The target was a Fic family protein from Coriobacteriia, or possibly one domain of it.

Target sequence: MQVTATARELYEAINHKYALSLALEEMQVTLSERLVKRIAQAINKNINEIGGYRTISVLIRGAEHIPPKPNQVNQLMMQLVHEYNHADDVDPYLREARFHIRFERVYPFEDGNGRTGRILVNRGLLQAGLAPVVVPFERRAEYLAMLADGDSDGLAEMLRSLSHSEEERIAAFAEAAQE

The binder was a 72-residue minibinder that met the target with two helices.

Starting sequence: MEEEEEEFEEVLEKFEKLLVKFKEEAKKAYEELKKGKVSKFTFVVAFLPYHIFEYYFTSFLKKFEEELKKNE

In silico complex, binder last:
């Protein structure tokens, strides 16, 4: 590990900011595997450097689902990105939920999959004109269960709820700024 | 103990400085929104880093408080 345990949270936050900037840089272009890889590399910078999709088998902590073998990752990610870019769903929350669950079940990187996936969700929500989301501490167990169960409908409703909560947080911030 | 406290204070200072920076950027973006110079979308994009850093900062403080309890 390149950083101390005490400093790790700070570097994760810094990396998240940079990775978010990458994701939002060209929001009018379709998603690419190159962008996905660049985001994941930024998330892992100075913590656990990665070069691209994993070349080893991995396990997801606390999950029964076993991710695909490394030699399947390229094809699965190519298919996922292609299908995402060609989905003309009328419900953007469901579109993002389906992508996110599939992304997290492929688990294409050695580390940083959760943070990468959540950044990609927010890119997609912002592209659709919707408020982004942050999964609060008290809802993390519920969120992880939806990933484990493949519950796309449940996750879509969670994303919708959190997007509305973000609008409320923004309104509260705006009100405090005027006082 | 003394070295751990110095590292914690250093990390805390950096965290707080960045949090203040992102809060000020969000406030500035809100002022621009009120003036009609940026869209609601542009403001929301500026607010997200602040919310994310606040989340990480809260997590950092919680982990430190747990470490103090383990040493009591």
């Amino acid at each position: 590990m390149q950083v101390t345990a005490t400093a790790r949270e700070l570097y994760e936050a810094i990396n998240h900011k940079y990775a978010l900037s990458l994701a939002l840089e060209e929001m009018q272009v379709t998603l690419s595997e190159r962008l996905v890889k660049r985001i994941a590399q930024a998330i892992n910078k100075n913590i656990n450097e990665i070069g691209g999709y994993r070349t080893i088998s991995v396990l997801i902590r606390g999950a029964e689902h076993i991710p695909p073998k490394p030699n399947q990752v390229n094809q699965l990610m190519m298919q996922l990105v292609h299908e995402y870019n060609h989905a003309d769903d009328v419900d953007p929350y469901l579109r993002e939920a389906r992508f996110h669950i599939r992304f997290e079940r492929v688990y294409p990187f050695e580390d940083g999959n959760g943070r990468t996936g959540r950044i990609l969700v927010n890119r997609g929500l912002l592209q659709a004109g919707l408020a982004p989301v942050v999964v609060p501490f008290e809802r993390r167990a519920e969120y992880l269960a939806m990933l484990a169960d493949g519950d796309s409908d449940g996750l879509a409703e969670m994303l919708r709820s959190l997007s509305h909560s973000e609008e409320e947080r923004i309104a509260a911030f705006a009100e405090a700024a005027q006082e | 103990m003394e070295e751990e406290e110095e590292e914690f204070e250093e990390v805390l200072e950096k965290f707080e400085k960045l949090l203040v920076k992102f809060k000020e950027e969000a406030k500035k973006a809100y002022e621009e929104l009120k003036k009609g110079k940026v869209s609601k979308f542009t403001f929301v994009v500026a607010f997200l880093p602040y919310h994310i850093f606040e989340y990480y900062f809260t997590s950092f403080l919680k982990k430190f408080e747990e470490e103090l309890k383990k040493n009591e």

The site took in the target's N-terminal stretch from T4 to M27, the P132 to F137 region, and the C-terminal helix from E166 to Q178. Every structure, outcome and binding effect described here was predicted by computation, not measured. A script chose the swaps, and each variant was built on and compared with the reference, meaning the best design up to then.

## Variant 1: L18M/V44H

Binder L18, in helix 1, lay against target I14, while V44, in helix 2, touched target P132 and I170. The variant was level with the reference in silico and was not kept. M18 still met I14, and H44 traded I170 for target A131. Both positions seemed to have room for a different shape.

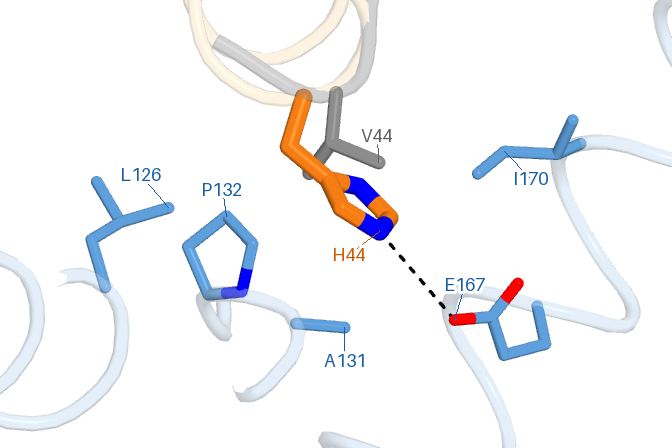
V44H near target A131, P132 and I170, with the old side chain gray, the new one orange and target residues blue. Dashes in these pictures mark polar contacts in a single prediction; only those that persist from model to model count as bonds in the text.

## Variant 2: F22E/Y55H

Binder F22, in helix 1, rested on target K17, and Y55, in helix 2, covered target V134, P136 and F137. This pair outperformed the reference in silico and took its place. E22 kept the contact with K17 and added a salt bridge, while the smaller H55 held V134 and F137 but lost P136. Giving a lysine an acidic partner is a plausible source of the gain, though neither swap was tried alone.

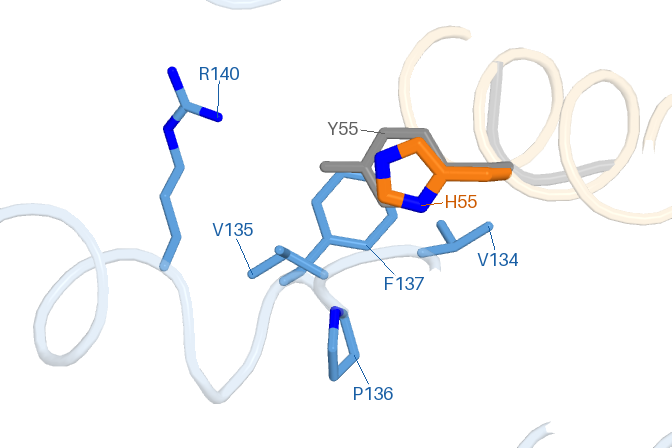
Y55H beside target V134, P136 and F137.

## Variant 3: V11I/I52V

Binder V11 sat against target T6, A7 and L10, and I52 touched target H16. In silico the change made little difference, so the reference stayed. I11 and V52 kept the same partners, although binder Y56 lost its hydrogen bond to H16. Adding or removing one carbon on a branched side chain probably left the fit much as it was.

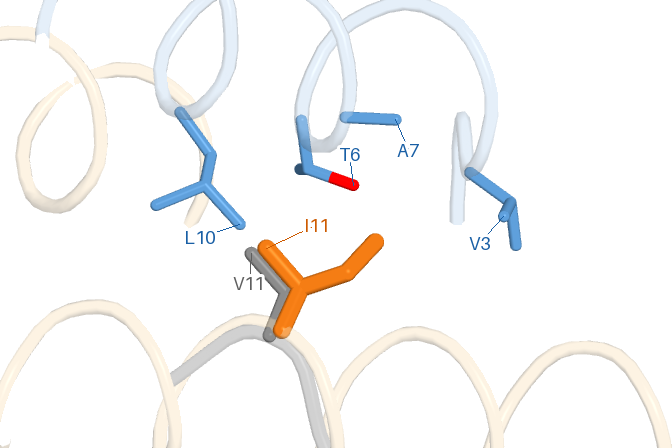
V11I beside target T6, A7 and L10.

## Variant 4: L18F/K27R

In helix 1, binder L18 touched target I14 and K27 lay along target F173. The result was an in silico tie, and neither swap was retained. F18 reached target L10 as well as I14, whereas R27 only grazed target F173 and A177. A small gain may have offset a small loss, or neither mattered much.

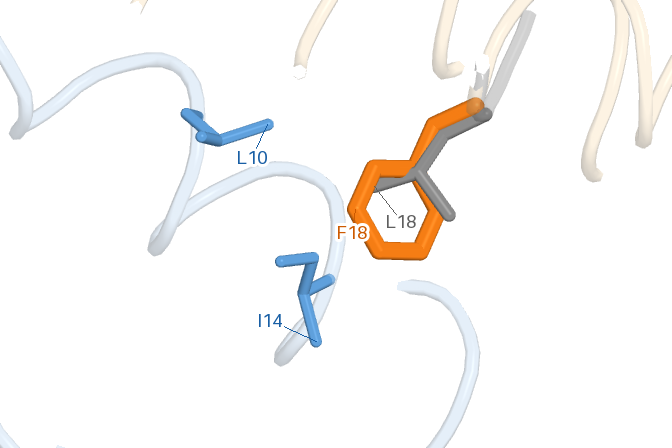
L18F beside target L10 and I14.

## Variant 5: A26F/I52N

Binder A26 faced the ring of target F173, and I52 leaned on target H16. The variant underperformed badly in silico and was discarded. It could not be placed reliably on the target, leaving no contacts to interpret. A phenylalanine may not have fitted where alanine met F173, or the polar asparagine may have been a poor substitute for a hydrophobic side chain.

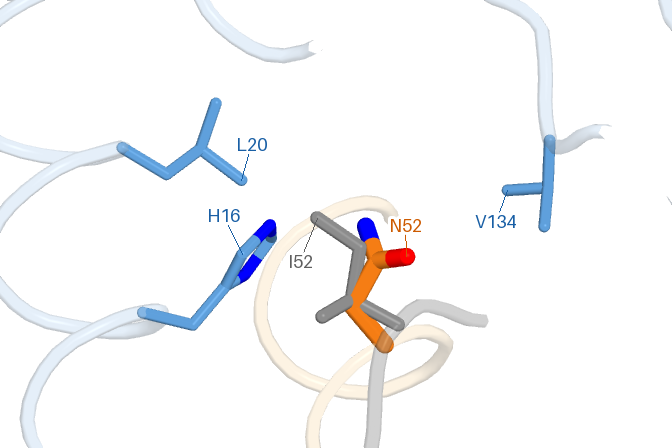
I52N near target H16, L20 and V134.

## Variant 6: K34R/Y56H

Binder K34, in helix 1, had no consistent partner on the target. Y56, in helix 2, touched target E12, A13 and H16 and hydrogen-bonded to H16. Performance in silico was essentially unchanged, and the reference stood. R34 found no lasting partner either. H56 preserved the E12 and A13 contacts and hydrogen-bonded to both H16 and target E9, suggesting that either polar ring could serve here.

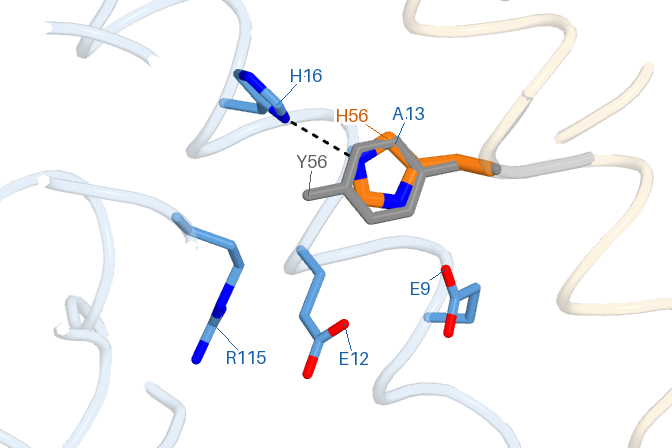
Y56H among target E9, E12, A13 and H16.

## Variant 7: K27S/L48P/Y50W

Binder K27 and Y50 both touched target F173, while L48, within helix 2, sat against target L20 and P132. In silico, this combination underperformed by a wide margin and was dropped. No dependable binding mode emerged. Proline is the natural suspect, since it removes a backbone hydrogen bond donor from the helix along with the leucine's bulk, but the swaps facing F173 could also have contributed.

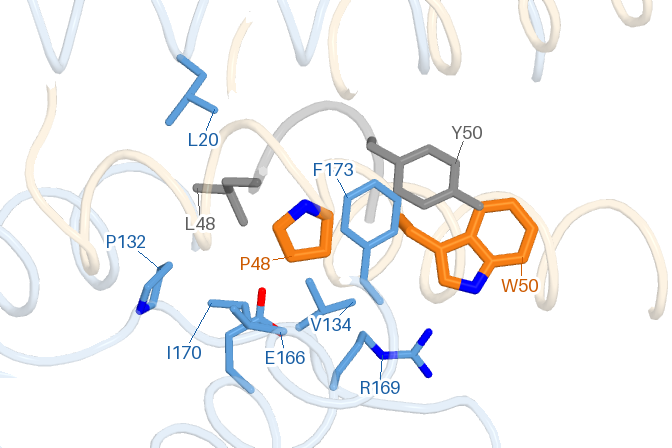
L48P/Y50W laid onto the earlier design's pose, near target L20, P132 and F173.

## Variant 8: K40H/S59G/F60Y

All three positions lay in helix 2. Binder K40 formed a salt bridge with target E167, S59 touched target F137, and F60 rested on target T6 and E9. Together the swaps outperformed the reference in silico, and all were carried forward. Y60 kept the E9 contact and hydrogen-bonded to the backbone of T6. H40 gave up the salt bridge and only brushed target I170, and G59 scarcely reached F137. The tyrosine hydroxyl offers the simplest explanation, though its share was not isolated.

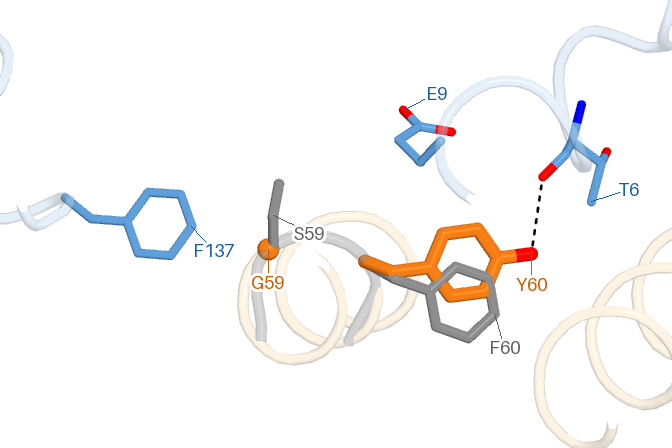
F60Y/S59G near target T6, E9 and F137.

## Variant 9: L48R/E54P

Binder L48 contacted target L20 and P132, and E54, farther along helix 2, formed a salt bridge with target R169. The pair severely underperformed in silico, so the reference remained. The complex was too uncertain to read contacts from. Arginine would bring a charge into a hydrophobic spot near the positive R169, and proline could distort the helix. Either might have been enough.

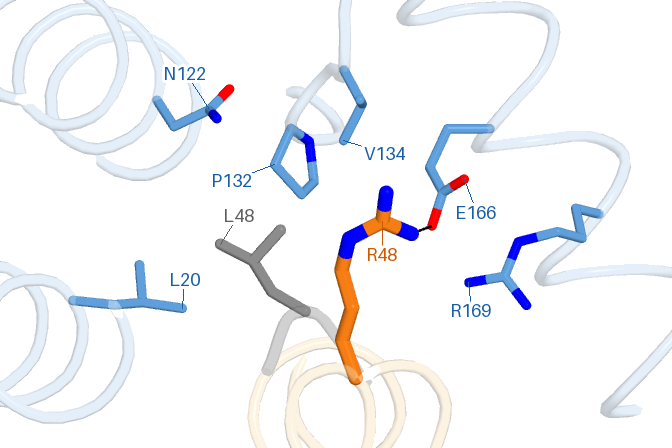
L48R near target L20, P132 and R169.

## Variant 10: E7A/E54K

Binder E7, early in helix 1, hydrogen-bonded to target T4 and touched T6, while E54 paired with target R169. This variant matched the reference in silico and was set aside. A7 kept only the T6 contact, and K54 made no persistent contact with the target. Both polar links thus appeared dispensable, perhaps because water competes well for exposed charges. By inference, losing the salt bridge did not by itself explain variant 9.

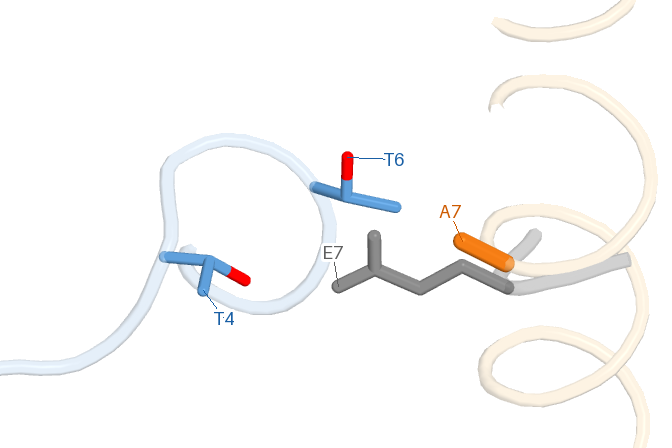
E7A beside target T4 and T6.

## Variant 11: V44I/K62G

Binder V44 lay against target P132 and I170, and K62, late in helix 2, just skimmed target F137. Nothing much changed in silico, and the swaps were not adopted. I44 had the same partners as the valine, while G62 lost even that light touch. Position 44 again seemed accommodating, and the lysine had probably contributed little.

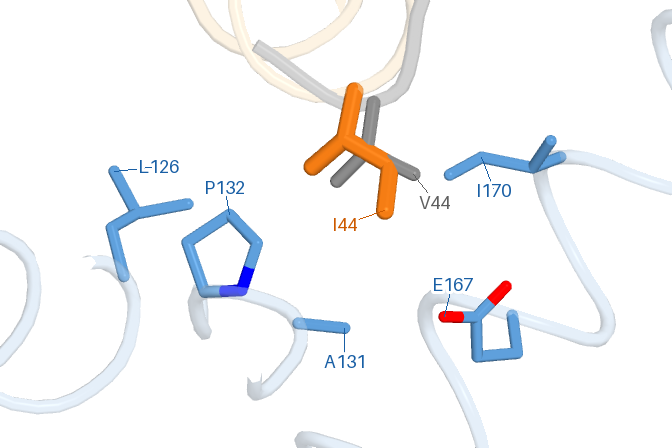
V44I beside target P132 and I170.

## Variant 12: E22Y/H51Y/T58M

Binder E22 held the salt bridge to target K17, and T58 touched target F137. H51, in the middle of helix 2, contacted target V134 and R169 and hydrogen-bonded to E166 and R169. The variant underperformed heavily in silico and went no further. Its position on the target was unresolved. The starting design had managed with an aromatic at 22, so suspicion falls more on the other swaps, particularly a tyrosine that may have been too long for the histidine's hydrogen bonds.

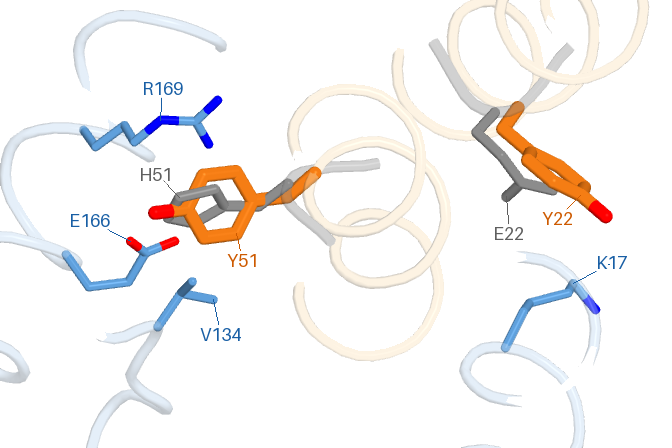
H51Y/E22Y near target K17, V134, E166 and R169.

## Variant 13: F47N/I52L

Binder F47, in helix 2, spread across target E166, R169, I170 and F173, while I52 touched target H16. Here the variant greatly underperformed the reference in silico and was not kept. N47 made only faint contact with E166, R169 and I170 and missed F173. L52 retained H16 and added target V134, and binder Y60 lost its hydrogen bond to the target backbone. Removing the large ring was the likelier cause, as a small amide cannot cover the same surface.

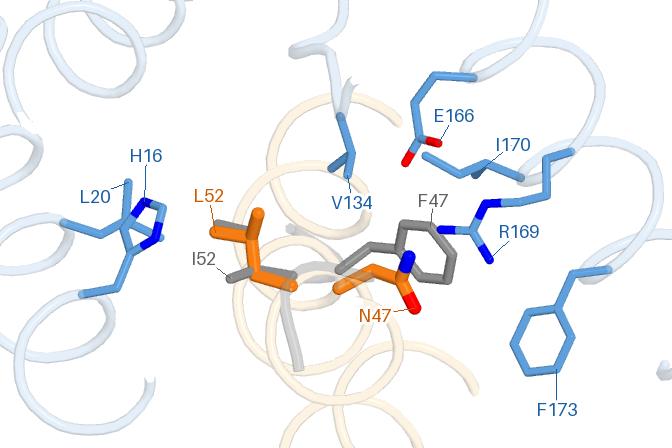
F47N/I52L near target H16, V134, E166, R169, I170 and F173.

## Variant 14: V11T/L48N/H51Y

Binder V11 touched target A7 and L10, and L48 met target L20 and P132. H51 lay against target V134 and hydrogen-bonded to E166 and R169. A steep in silico underperformance followed, leaving the reference in place. The prediction gave no trustworthy arrangement of the chains. Replacing L48 and introducing Y51 had each featured in earlier large losses, which suggests sensitive positions, though always with other swaps alongside.

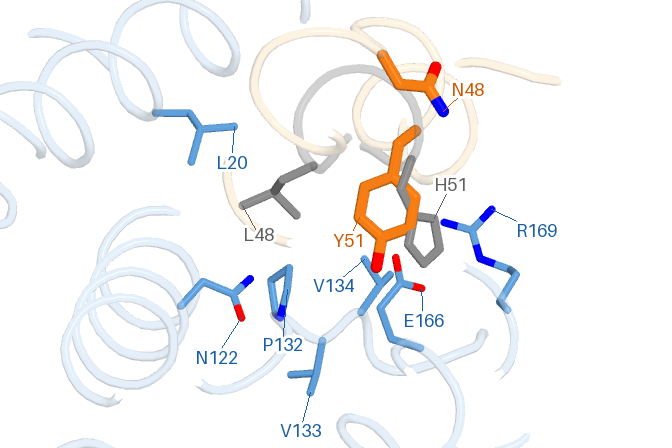
H51Y/L48N near target L20, P132, V134, E166 and R169.

## Variant 15: P49N/I52V

Binder P49, inside helix 2, lightly touched target L20, and I52 sat against target H16. The variant outperformed the reference in silico and replaced it. N49 contacted target K17, and V52 stayed on H16. Binder E25 gained a salt bridge to K17, and binder F41 and V45 picked up target L24, while binder Y56 lost H16. Removing the proline may have let the helix settle better. I52V had been part of the neutral variant 3, which points toward P49N without isolating it.

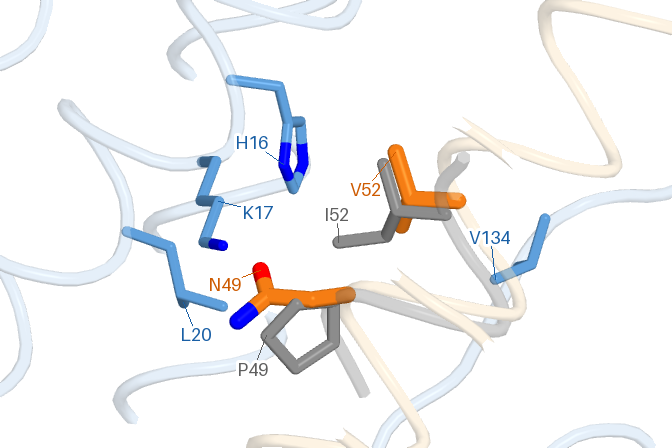
I52V/P49N near target H16, K17, L20 and V134.

## Variant 16: F8Y/Y30A

In helix 1, binder F8 touched target T6, while Y30 lay on target A174 and A177 and hydrogen-bonded to Q178. In silico it came out even with the reference, which was retained. Y8 still met T6, but A30 lost the hydrogen bond and only glanced off the alanines. Binder F43 gained A174 and Y60 gained side contact with T6, possibly compensating, while binder K63 lost some contact with target E9.

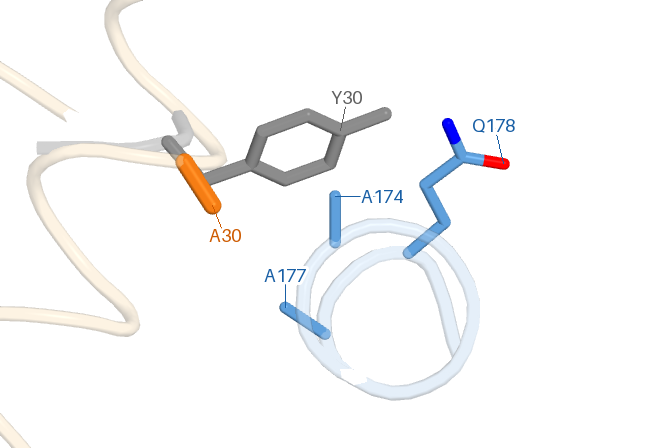
Y30A beside target A174, A177 and Q178.

## The overall result

Variant 15 was the best design, carrying F22E/K40H/P49N/I52V/Y55H/S59G/F60Y. It far outperformed the starting design in silico, and its interface was predicted with confidence.

Final sequence: MEEEEEEFEEVLEKFEKLLVKEKEEAKKAYEELKKGKVSHFTFVVAFLNYHVFEHYFTGYLKKFEEELKKNE

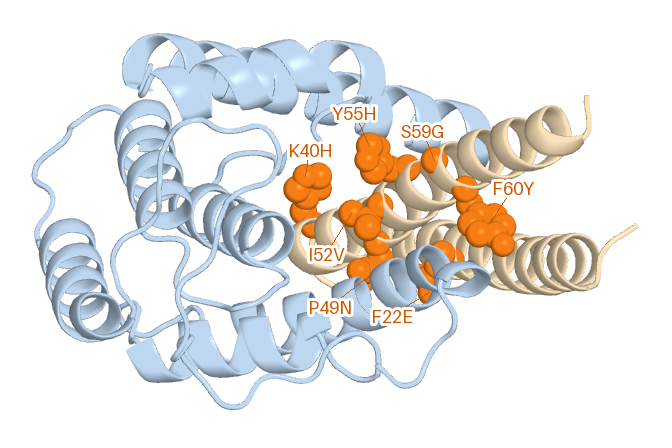
The whole final complex, with the target pale blue, the binder pale orange and side chains that differ from the start as orange spheres.

The predictions favored a binder anchored by the middle of helix 2: a large hydrophobic ring at 47 against target I170 and F173, leucine at 48 against target L20 and P132, and histidine at 51 hydrogen-bonding to target E166. Around that core, the favored designs had glutamate at 22 for target K17, asparagine in place of proline at 49, an aliphatic side chain at 52, and tyrosine at 60 reaching the backbone of target T6. Binder positions 7, 18, 30, 44, 54 and 56 tolerated the swaps tried there, apart from proline at 54.

Since all swaps came in groups, the cautions are inferences too. The predictions argued against prolines within helix 2, polar replacements at 47 or 48, tyrosine at 51, and the combination of a bulky residue at 26 with a polar one at 52.